# Antibody variants against PqqA binding protein 2

The target was PqqA binding protein 2 from Pseudomonas putida. The site was a mostly helical surface, bordered by loops and the N-terminus.

Target: MNLIDRQQALALGRGLRLDWEPRKACHVLLYAGGIIELNASAGWVLELLDGHSTVATVIDRLAQRFPNVPGLEEDVLAFLEVARAKSWIE

Starting antibody Fv: VH: EVQLVQSGAEVKKPGSSVKVSCKASGGSIKHSIISWVRQAPGQGLEWMGVIITLFGITNYAQKFQGRVTITADESTSTAYMELSSLRSEDTAVYYCARRDPASHFFGYWGQGTLVTVSS VL: NFMLTQPHSVSESPGKTVTISCTRSSGSIRDDAVQWYQQRPGSAPTTVIYEYNKRPSGVPDRFSGSIDSSSNSASLTISGLKTEDEADYYCQSYDASSNIFVFGGGTKLTVL

A model of the two together, with the target as the first chain:
């Protein structure tokens, strides 16, 4: 199974940096070939990926920011699946 | 029960674009994972791409990369698929489908939208 | 990336049993769960099996799913065939490494 393990810790992929763009008031993901603008929710997920916190811990922290969001855990796992496929995280 | 209702059939010329809508009735798409799947006449199902609406992240099948754009509008509970540079082989029924949150299967399907590309 | 191959058509008589295969071209059939969809003419697909062998609520137990690691395949089995089972059937899997969804080519079931 290649699914995201809730007990693993994840970090931004090699050569990527998460930054704040004041002009657009959003997080951006910087890489050698350009810049990706993120919505607030995506920026928060990536900001919590420190290589030490487990996916379960990240989800718990996000739930504090998004109270009363049914299916938040499944949404976060789906985001991480896409981000991994794009090599945004490792 | 959430129903997915799609926009009506369209006839398009080669080189143009089409934008198909998919409205969730009786619910919101804010926490939905929406894929688009097409079916050419007499052919099988072909996955095109996905949006995870809460995060605005998309992924597309390589075949459609650069021609497809999938978006969502939470205020109208509507997802969109836009396909550009249309060719005759893009003639198909286009479905939106909502992924079951706990599994990788498509539990709810829209009724389909026929897009005909002809000169 | 992998492909899923299904027979183009199968046929069988009412009351009998039919099995539709879905063979994975590379990597193991066990790596990524397989779903099965039924599509009647003019209609959107509906799920009959998910995660290899699980049935959604409302799907009769005469629909079952299995895998065979030696042939690298999944199978949909329909017992007690009814004329209403005449439809196209698709297997589907998920390639987690690229976040893409793969459908088999489809199988037309005729109930004679």
């Amino acid at each position: 199974m290649n699914l995201i393990d809730r007990q693993q810790a994840l970090a931004l992929g090699r050569g990527l940096r998460l930054d704040w763009e004041p002009r657009k008031a959003c997080h951006v993901l910087l890489y050698a070939g350009g810049i990706i603008e993120l919505n607030a929710s995506a920026g928060w997920v990536l900001e919590l990926l420190d290589g030490h916190s487990t996916v379960a811990t990240v989800i718990d922290r996000l739930a504090q920011r998004f109270p009363n969001v049914p299916g938040l855990e499944e949404d976060v796992l789906a985001f991480l699946e896409v981000a991994r496929a794009k090599s945004w995280i490792e | 029960e959430v129903q997915l209702v799609q926009s009506g059939a369209e006839v398009k010329k080669p080189g143009s674009s089409v934008k198909v809508s998919c409205k969730a009735s009786g619910g919101s798409i804010k926490h939905s994972i929406i894929s688009w799947v097409r079916q050419a006449p007499g052919q099988g199902l072909e996955w095109m791409g996905v949006i995870i609406t809460l995060f605005g992240i998309t992924n597309y099948a390589q075949k459609f990369q650069g021609r497809v754009t999938i978006t969502a509008d939470e205020s109208t509970s509507t997802a969109y698929m836009e396909l550009s540079s249309l060719r005759s082989e893009d003639t198909a029924v286009y479905y939106c489908a909502r992924r079951d949150p706990a599994s990788h299967f498509f539990g709810y399907w829209g009724q389909g939208t026929l897009v005909t590309v002809s000169s | 990336n992998f492909m899923l191959t299904q027979p183009h058509s199968v046929s069988e008589s009412p009351g009998k049993t039919v099995t539709i295969s879905c063979t994975r071209s590379s990597g193991s059939i066990r790596d990524d769960a397989v779903q099965w969809y039924q599509q009647r003419p003019g209609s959107a697909p509906t799920t009959v099996i998910y995660e290899y062998n699980k049935r959604p609520s409302g799907v009769p137990d005469r629909f079952s799913g299995s895998i065979d690691s030696s042939s690298n395949s999944a199978s949909l089995t329909i017992s007690g065939l009814k004329t209403e089972d005449e439809a196209d059937y698709y297997c589907q899997s998920y390639d987690a490494s690229s976040n893409i969804f793969v459908f088999g080519g489809g199988t037309k079931l005729t109930v004679l």

All structures and changes in binding were predicted, not measured. Numbering is sequential along each chain, and antibody residues are marked heavy or light. Each mutant was made from and compared with the reference, the best design so far.

## CDR-H3 and CDR-H2 along the helix

Heavy Arg99 to Lys, heavy Pro101 to Arg and light Asp32 to His gave a large predicted loss of affinity. The pose shifted: the salt bridge from heavy 99 moved from target Glu81 to Glu74, and heavy 101 left target Glu74 for Pro70. Light His32 made no lasting contact. No single change could be blamed.

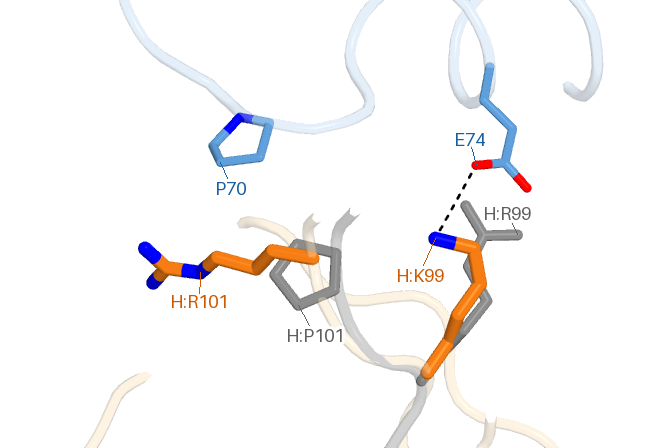
Heavy Arg99 to Lys and Pro101 to Arg near target Pro70 and Glu74, with the old binder overlaid on the new pose (old side chains gray, new orange, target blue). Throughout, dashed lines are the polar contacts of just the one model drawn; the description keeps to bonds found in a majority of the models.

Compared with the reference, heavy Ile52 to Val showed a gain in predicted affinity and was carried forward. Valine kept target Ala78 but lost Val82, while heavy Ile57 gained target Ala83. The smaller side chain may have let the loop settle closer.

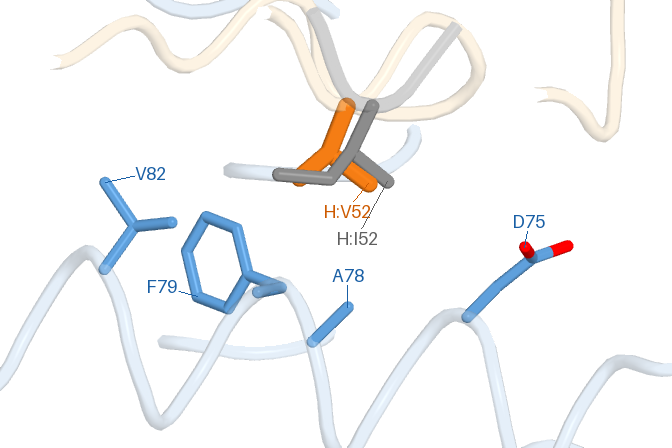
Heavy Ile52 to Val with target Asp75, Ala78, Phe79 and Val82.

## CDR-H2 and the light-chain edge

Bearing heavy Ile57 to Leu, heavy Ser103 to Gly and light Tyr94 to Phe, the antibody was predicted to bind about as strongly, and the reference stayed. Leucine kept the same partners, and heavy 103 still made no steady contact. Light Phe94, lacking the hydroxyl, traded a hydrogen bond to target Glu81 for packing against Leu3.

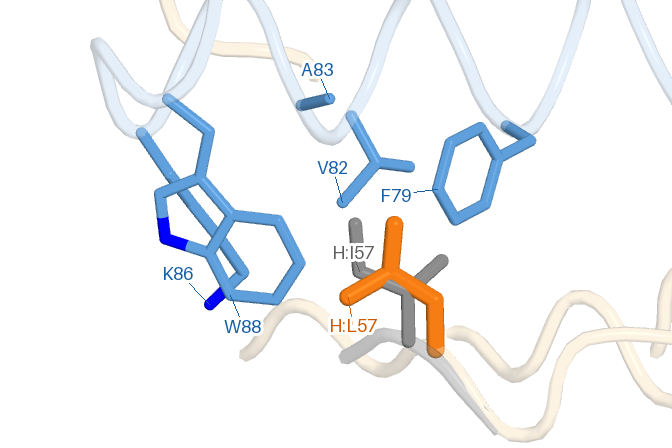
Heavy Ile57 to Leu with target Phe79, Val82 and Trp88.

Against the reference, the mutant with heavy Val52 to Arg and light Asp32 to His was predicted to bind far more weakly. No reliable pose emerged. A long, charged arginine probably fitted poorly against target Ala78, though it was not tested alone.

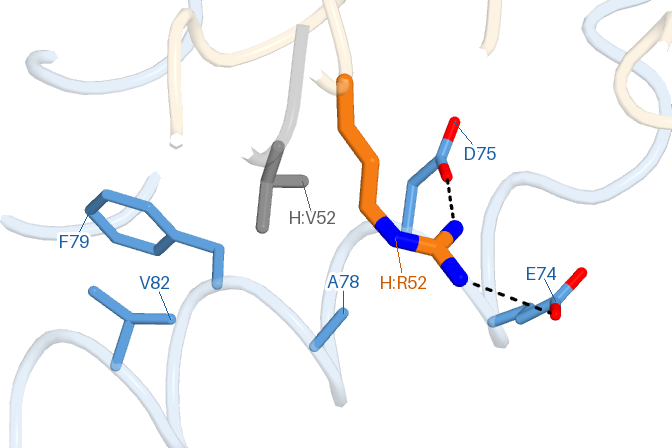
Heavy Val52 to Arg with target Asp75, Ala78 and Val82.

The combination of heavy Ile57 to Leu, light Asp32 to Ser and light Tyr94 to Phe was computed to be affinity-lowering. Leucine held its contacts, but the light chain lost hydrogen bonds to target Asn2 and Glu81, which may have contributed.

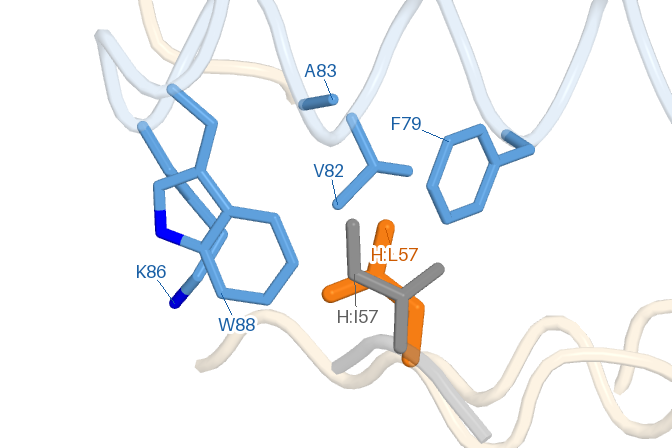
Heavy Ile57 to Leu beside target Phe79, Ala83 and Lys86.

With heavy Ile57 to Leu, light Tyr94 to Phe and light Ser98 to Leu, predicted affinity fell sharply. Light 94 again lost its bond to target Glu81, while light 98 only grazed target Ala85 before and after. The contacts did not explain the size of the drop.

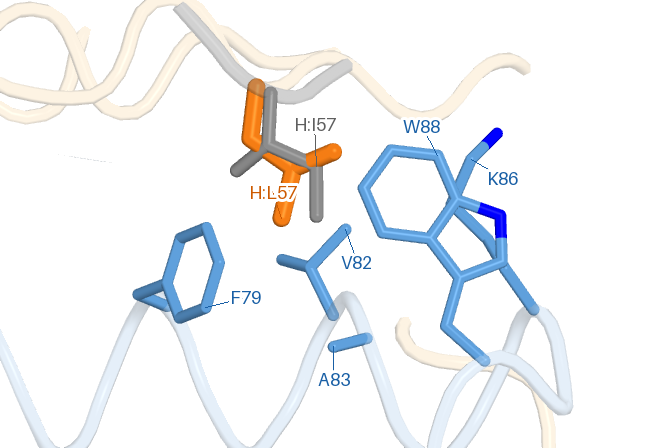
Heavy Ile57 to Leu beside target Val82, Lys86 and Trp88.

Heavy Gly56 to Asp with heavy Ile57 to Leu gave essentially no predicted change and was not kept. The aspartate rested against target Asn39, but heavy Phe55 lost its backbone hydrogen bond to that residue, and the leucine lost target Ala83. Gain and losses may have cancelled.

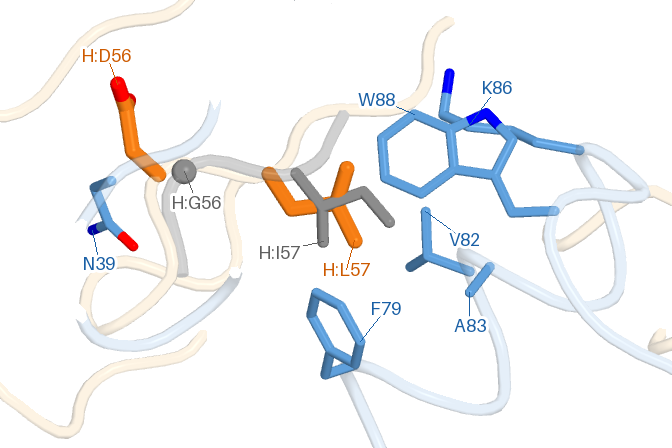
Heavy Gly56 to Asp and Ile57 to Leu with target Asn39, Phe79 and Trp88.

Relative to the reference, heavy Ile57 to Leu alone showed a loss of predicted affinity. Both isomers touched target Phe79, Val82, Ala83, Lys86 and Trp88, so isoleucine's branching presumably fitted this largely hydrophobic patch better. By comparison, heavy Asp56 seemed to have offset the cost in the preceding mutant.

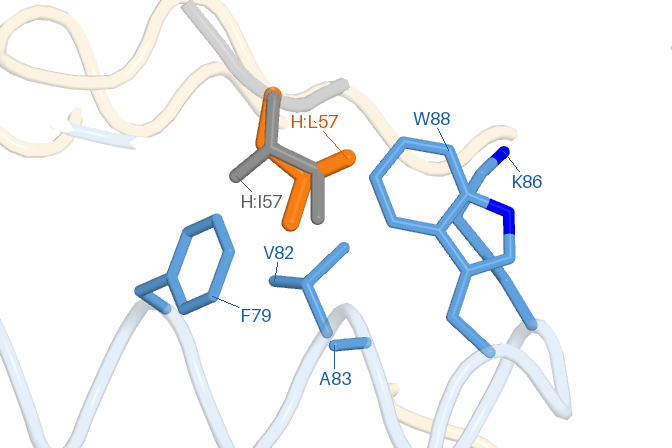
Heavy Ile57 to Leu among target Phe79, Val82, Ala83, Lys86 and Trp88.

## Around target Glu81 and Asp75

Bearing only light Tyr94 to Phe, the antibody was predicted to bind less strongly. The ring barely reached target Glu81 and could no longer donate a hydrogen bond, suggesting that the hydroxyl mattered.

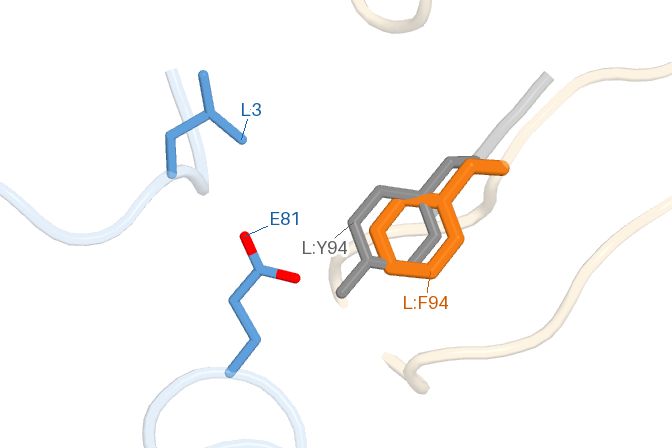
Light Tyr94 to Phe with target Leu3 and Glu81.

The mutant with heavy Leu54 to Gln, light Asp32 to Gln and light Tyr94 to Arg was modelled as weaker than the reference. Heavy Gln54 added a hydrogen bond to target Ser41, and light Gln32 left target Asn2 for Leu3. Light Arg94 formed a salt bridge with target Glu81, but heavy Arg99 and His104 lost their bonds to it, so the new partner may have displaced the old ones.

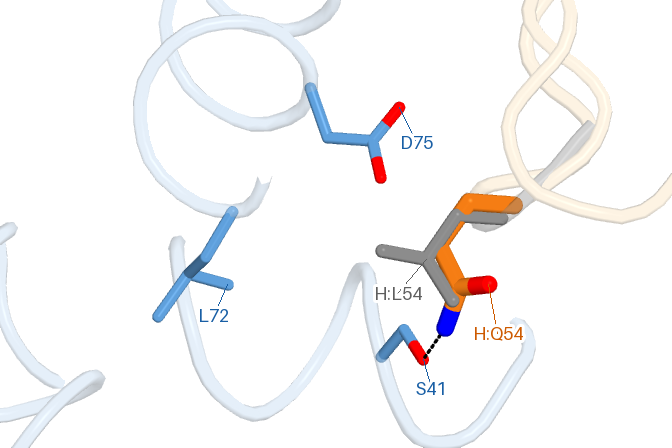
Heavy Leu54 to Gln with target Ser41, Leu72 and Asp75.

Heavy His104 to Thr was computed to be affinity-lowering. The hydrogen bond to target Glu81 disappeared, probably because threonine was too short to reach the carboxylate.

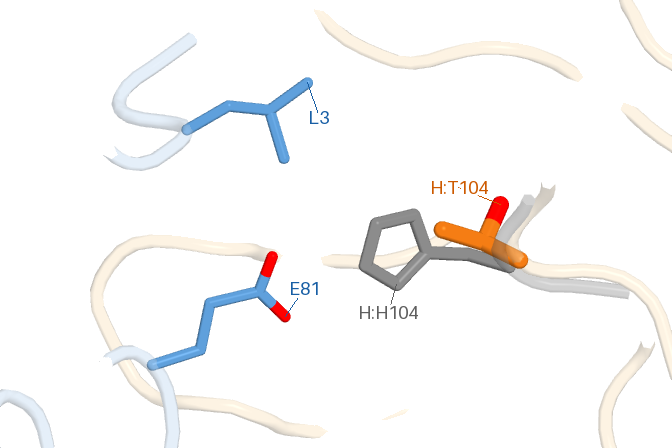
Heavy His104 to Thr with target Leu3 and Glu81.

For heavy His31 to Ser, heavy Leu54 to Tyr and light Asn99 to Lys, predicted affinity fell steeply. Heavy 31 exchanged target Val69 for Glu74, the tyrosine reached target Ser41 and Val69, and light 99 moved from target Val82 to Ala85. The pose shifted and heavy His104 lost target Glu81, perhaps outweighing the new contacts.

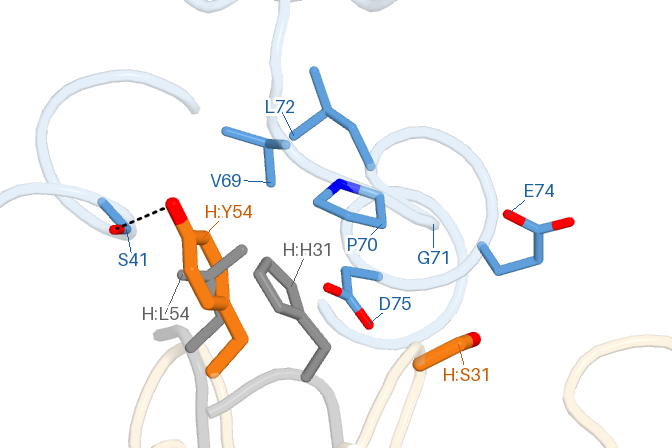
Heavy Leu54 to Tyr and His31 to Ser with target Ser41, Val69, Glu74 and Asp75.

Heavy His104 to Tyr gave about the same predicted affinity, and histidine stayed. Tyrosine preserved the hydrogen bond to target Glu81 and added packing against it and Leu3. Taken with the threonine result, this suggested that reaching the carboxylate mattered more than extra bulk.

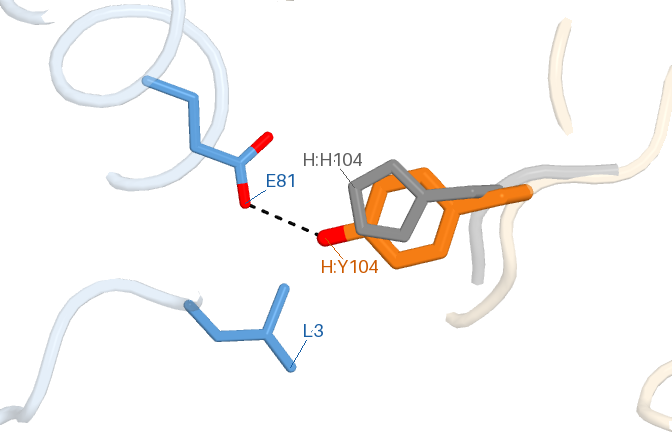
Heavy His104 to Tyr with target Leu3 and Glu81.

## The hydrophobic face and its rim

Compared with the reference, heavy Ile57 to Met showed a loss of predicted affinity. Its partners were unchanged, so contacts alone offered no explanation. As with leucine, hydrophobicity without isoleucine's shape appeared insufficient.

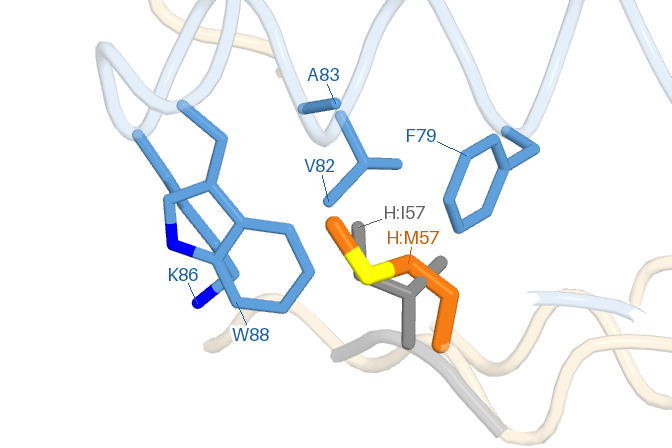
Heavy Ile57 to Met with target Phe79, Val82 and Trp88.

Bearing heavy Ser103 to Gly and light Asp32 to Ser, the antibody was predicted to bind slightly more strongly, and both changes joined the reference. Neither new residue held a steady contact, and the bond to target Asn2 was lost. However, heavy His104 now packed against target Glu81, and light Tyr94 and Ala96 against target Leu3, possibly because the loops had adjusted.

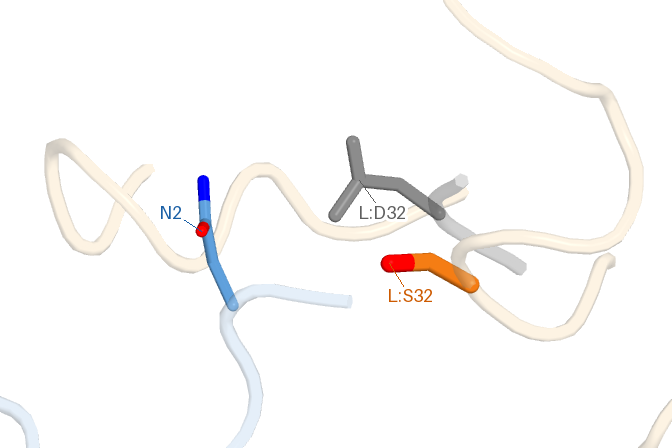
Light Asp32 to Ser with target Asn2.

Against this reference, the mutant with heavy His31 to Arg and heavy Ile57 to Lys was predicted to bind far more weakly. It could not be placed with confidence. The histidine had touched target Val69 and bonded to Asp75, and lysine would have brought charge to a hydrophobic patch. Either change could have been responsible.

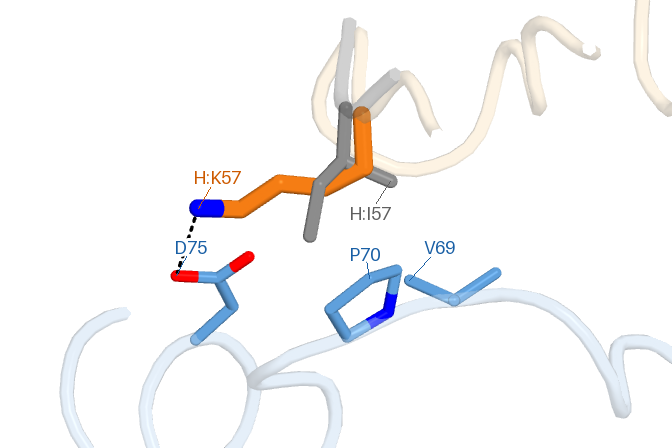
Heavy Ile57 to Lys with target Val69, Pro70 and Asp75, the old binder overlaid on the new pose.

Light Ser98 to Leu was computed to be roughly affinity-preserving and was not kept. Both side chains merely brushed target Ala85, apparently leaving leucine little surface to bury.

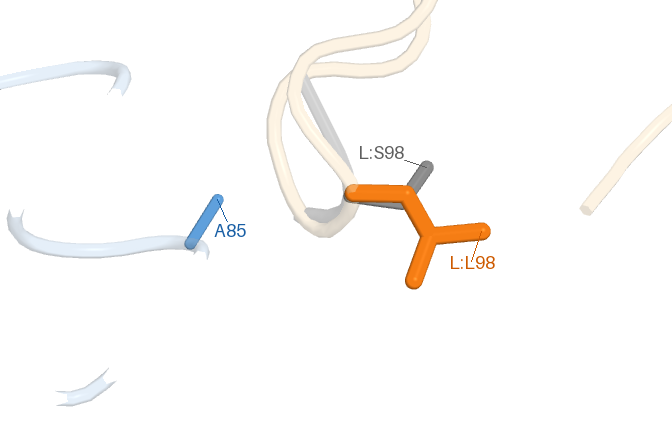
Light Ser98 to Leu with target Ala85.

For heavy Phe55 to Arg, predicted affinity fell sharply, and no dependable pose remained. The ring had nestled among target Ser41, Ala42, Val45, Asp75, Val76 and Phe79. This mostly nonpolar pocket probably could not repay the cost of stripping water from a charged group.

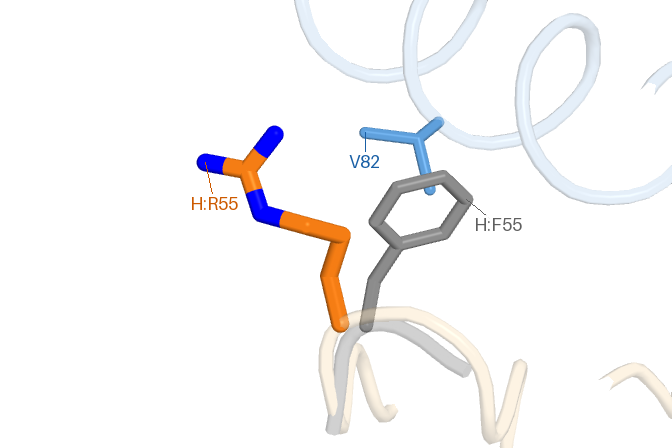
Heavy Phe55 to Arg with target Val82, the old binder overlaid on the new pose.

Heavy Gly56 to Asp, light Asn53 to Thr and light Asn99 to Ala gave a slight predicted gain, and all were kept. Heavy Asp56 only skimmed target Asn39, light Thr53 made no lasting contact, and light Ala99 retained target Val82. Heavy Leu54 gained a backbone hydrogen bond to target Ser41 and packing against Phe66, while heavy Phe55 lost its backbone bond to target Asn39. The gain could not be assigned to one change.

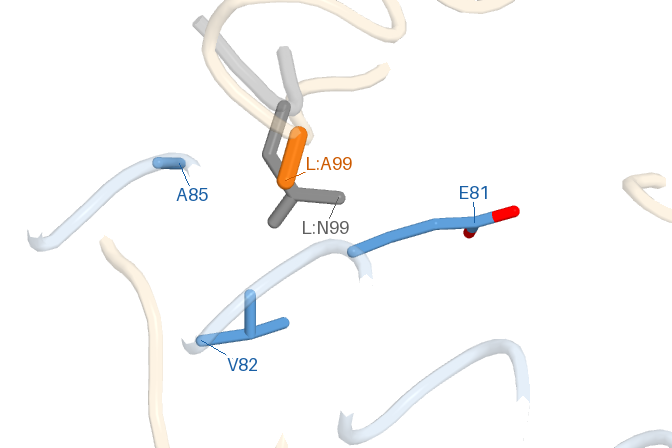
Light Asn99 to Ala with target Glu81, Val82 and Ala85.

## The whole interface

The best design carried heavy Val52, Asp56 and Gly103 with light Ser32, Thr53 and Ala99. It ranked far above the start in predicted binding, with a confidently modelled interface.

Best design: VH: EVQLVQSGAEVKKPGSSVKVSCKASGGSIKHSIISWVRQAPGQGLEWMGVIVTLFDITNYAQKFQGRVTITADESTSTAYMELSSLRSEDTAVYYCARRDPAGHFFGYWGQGTLVTVSS VL: NFMLTQPHSVSESPGKTVTISCTRSSGSIRDSAVQWYQQRPGSAPTTVIYEYTKRPSGVPDRFSGSIDSSSNSASLTISGLKTEDEADYYCQSYDASSAIFVFGGGTKLTVL

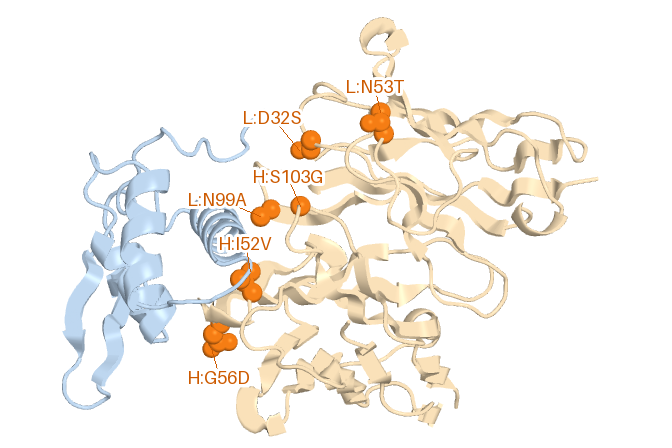
The final complex, with the target pale blue, the antibody pale orange and side chains differing from the start as orange spheres.

The predictions favored a hydrophobic CDR-H2: heavy Phe55 in the pocket between helices, heavy Ile57 rather than leucine or methionine by target Phe79 and Trp88, and a compact heavy Val52 over target Ala78. They also favored hydrogen-bond donors long enough to reach target Glu81, namely light Tyr94 and histidine or tyrosine at heavy 104. Small residues suited heavy 103 and light 32 and 99, though that evidence came only from combined changes.

The predictions argued against removing the donors to target Glu81 and against positive charge on the hydrophobic face. Every mutant with arginine or lysine at heavy 52, 55 or 57 fared far worse, although only heavy 55 was tested that way alone.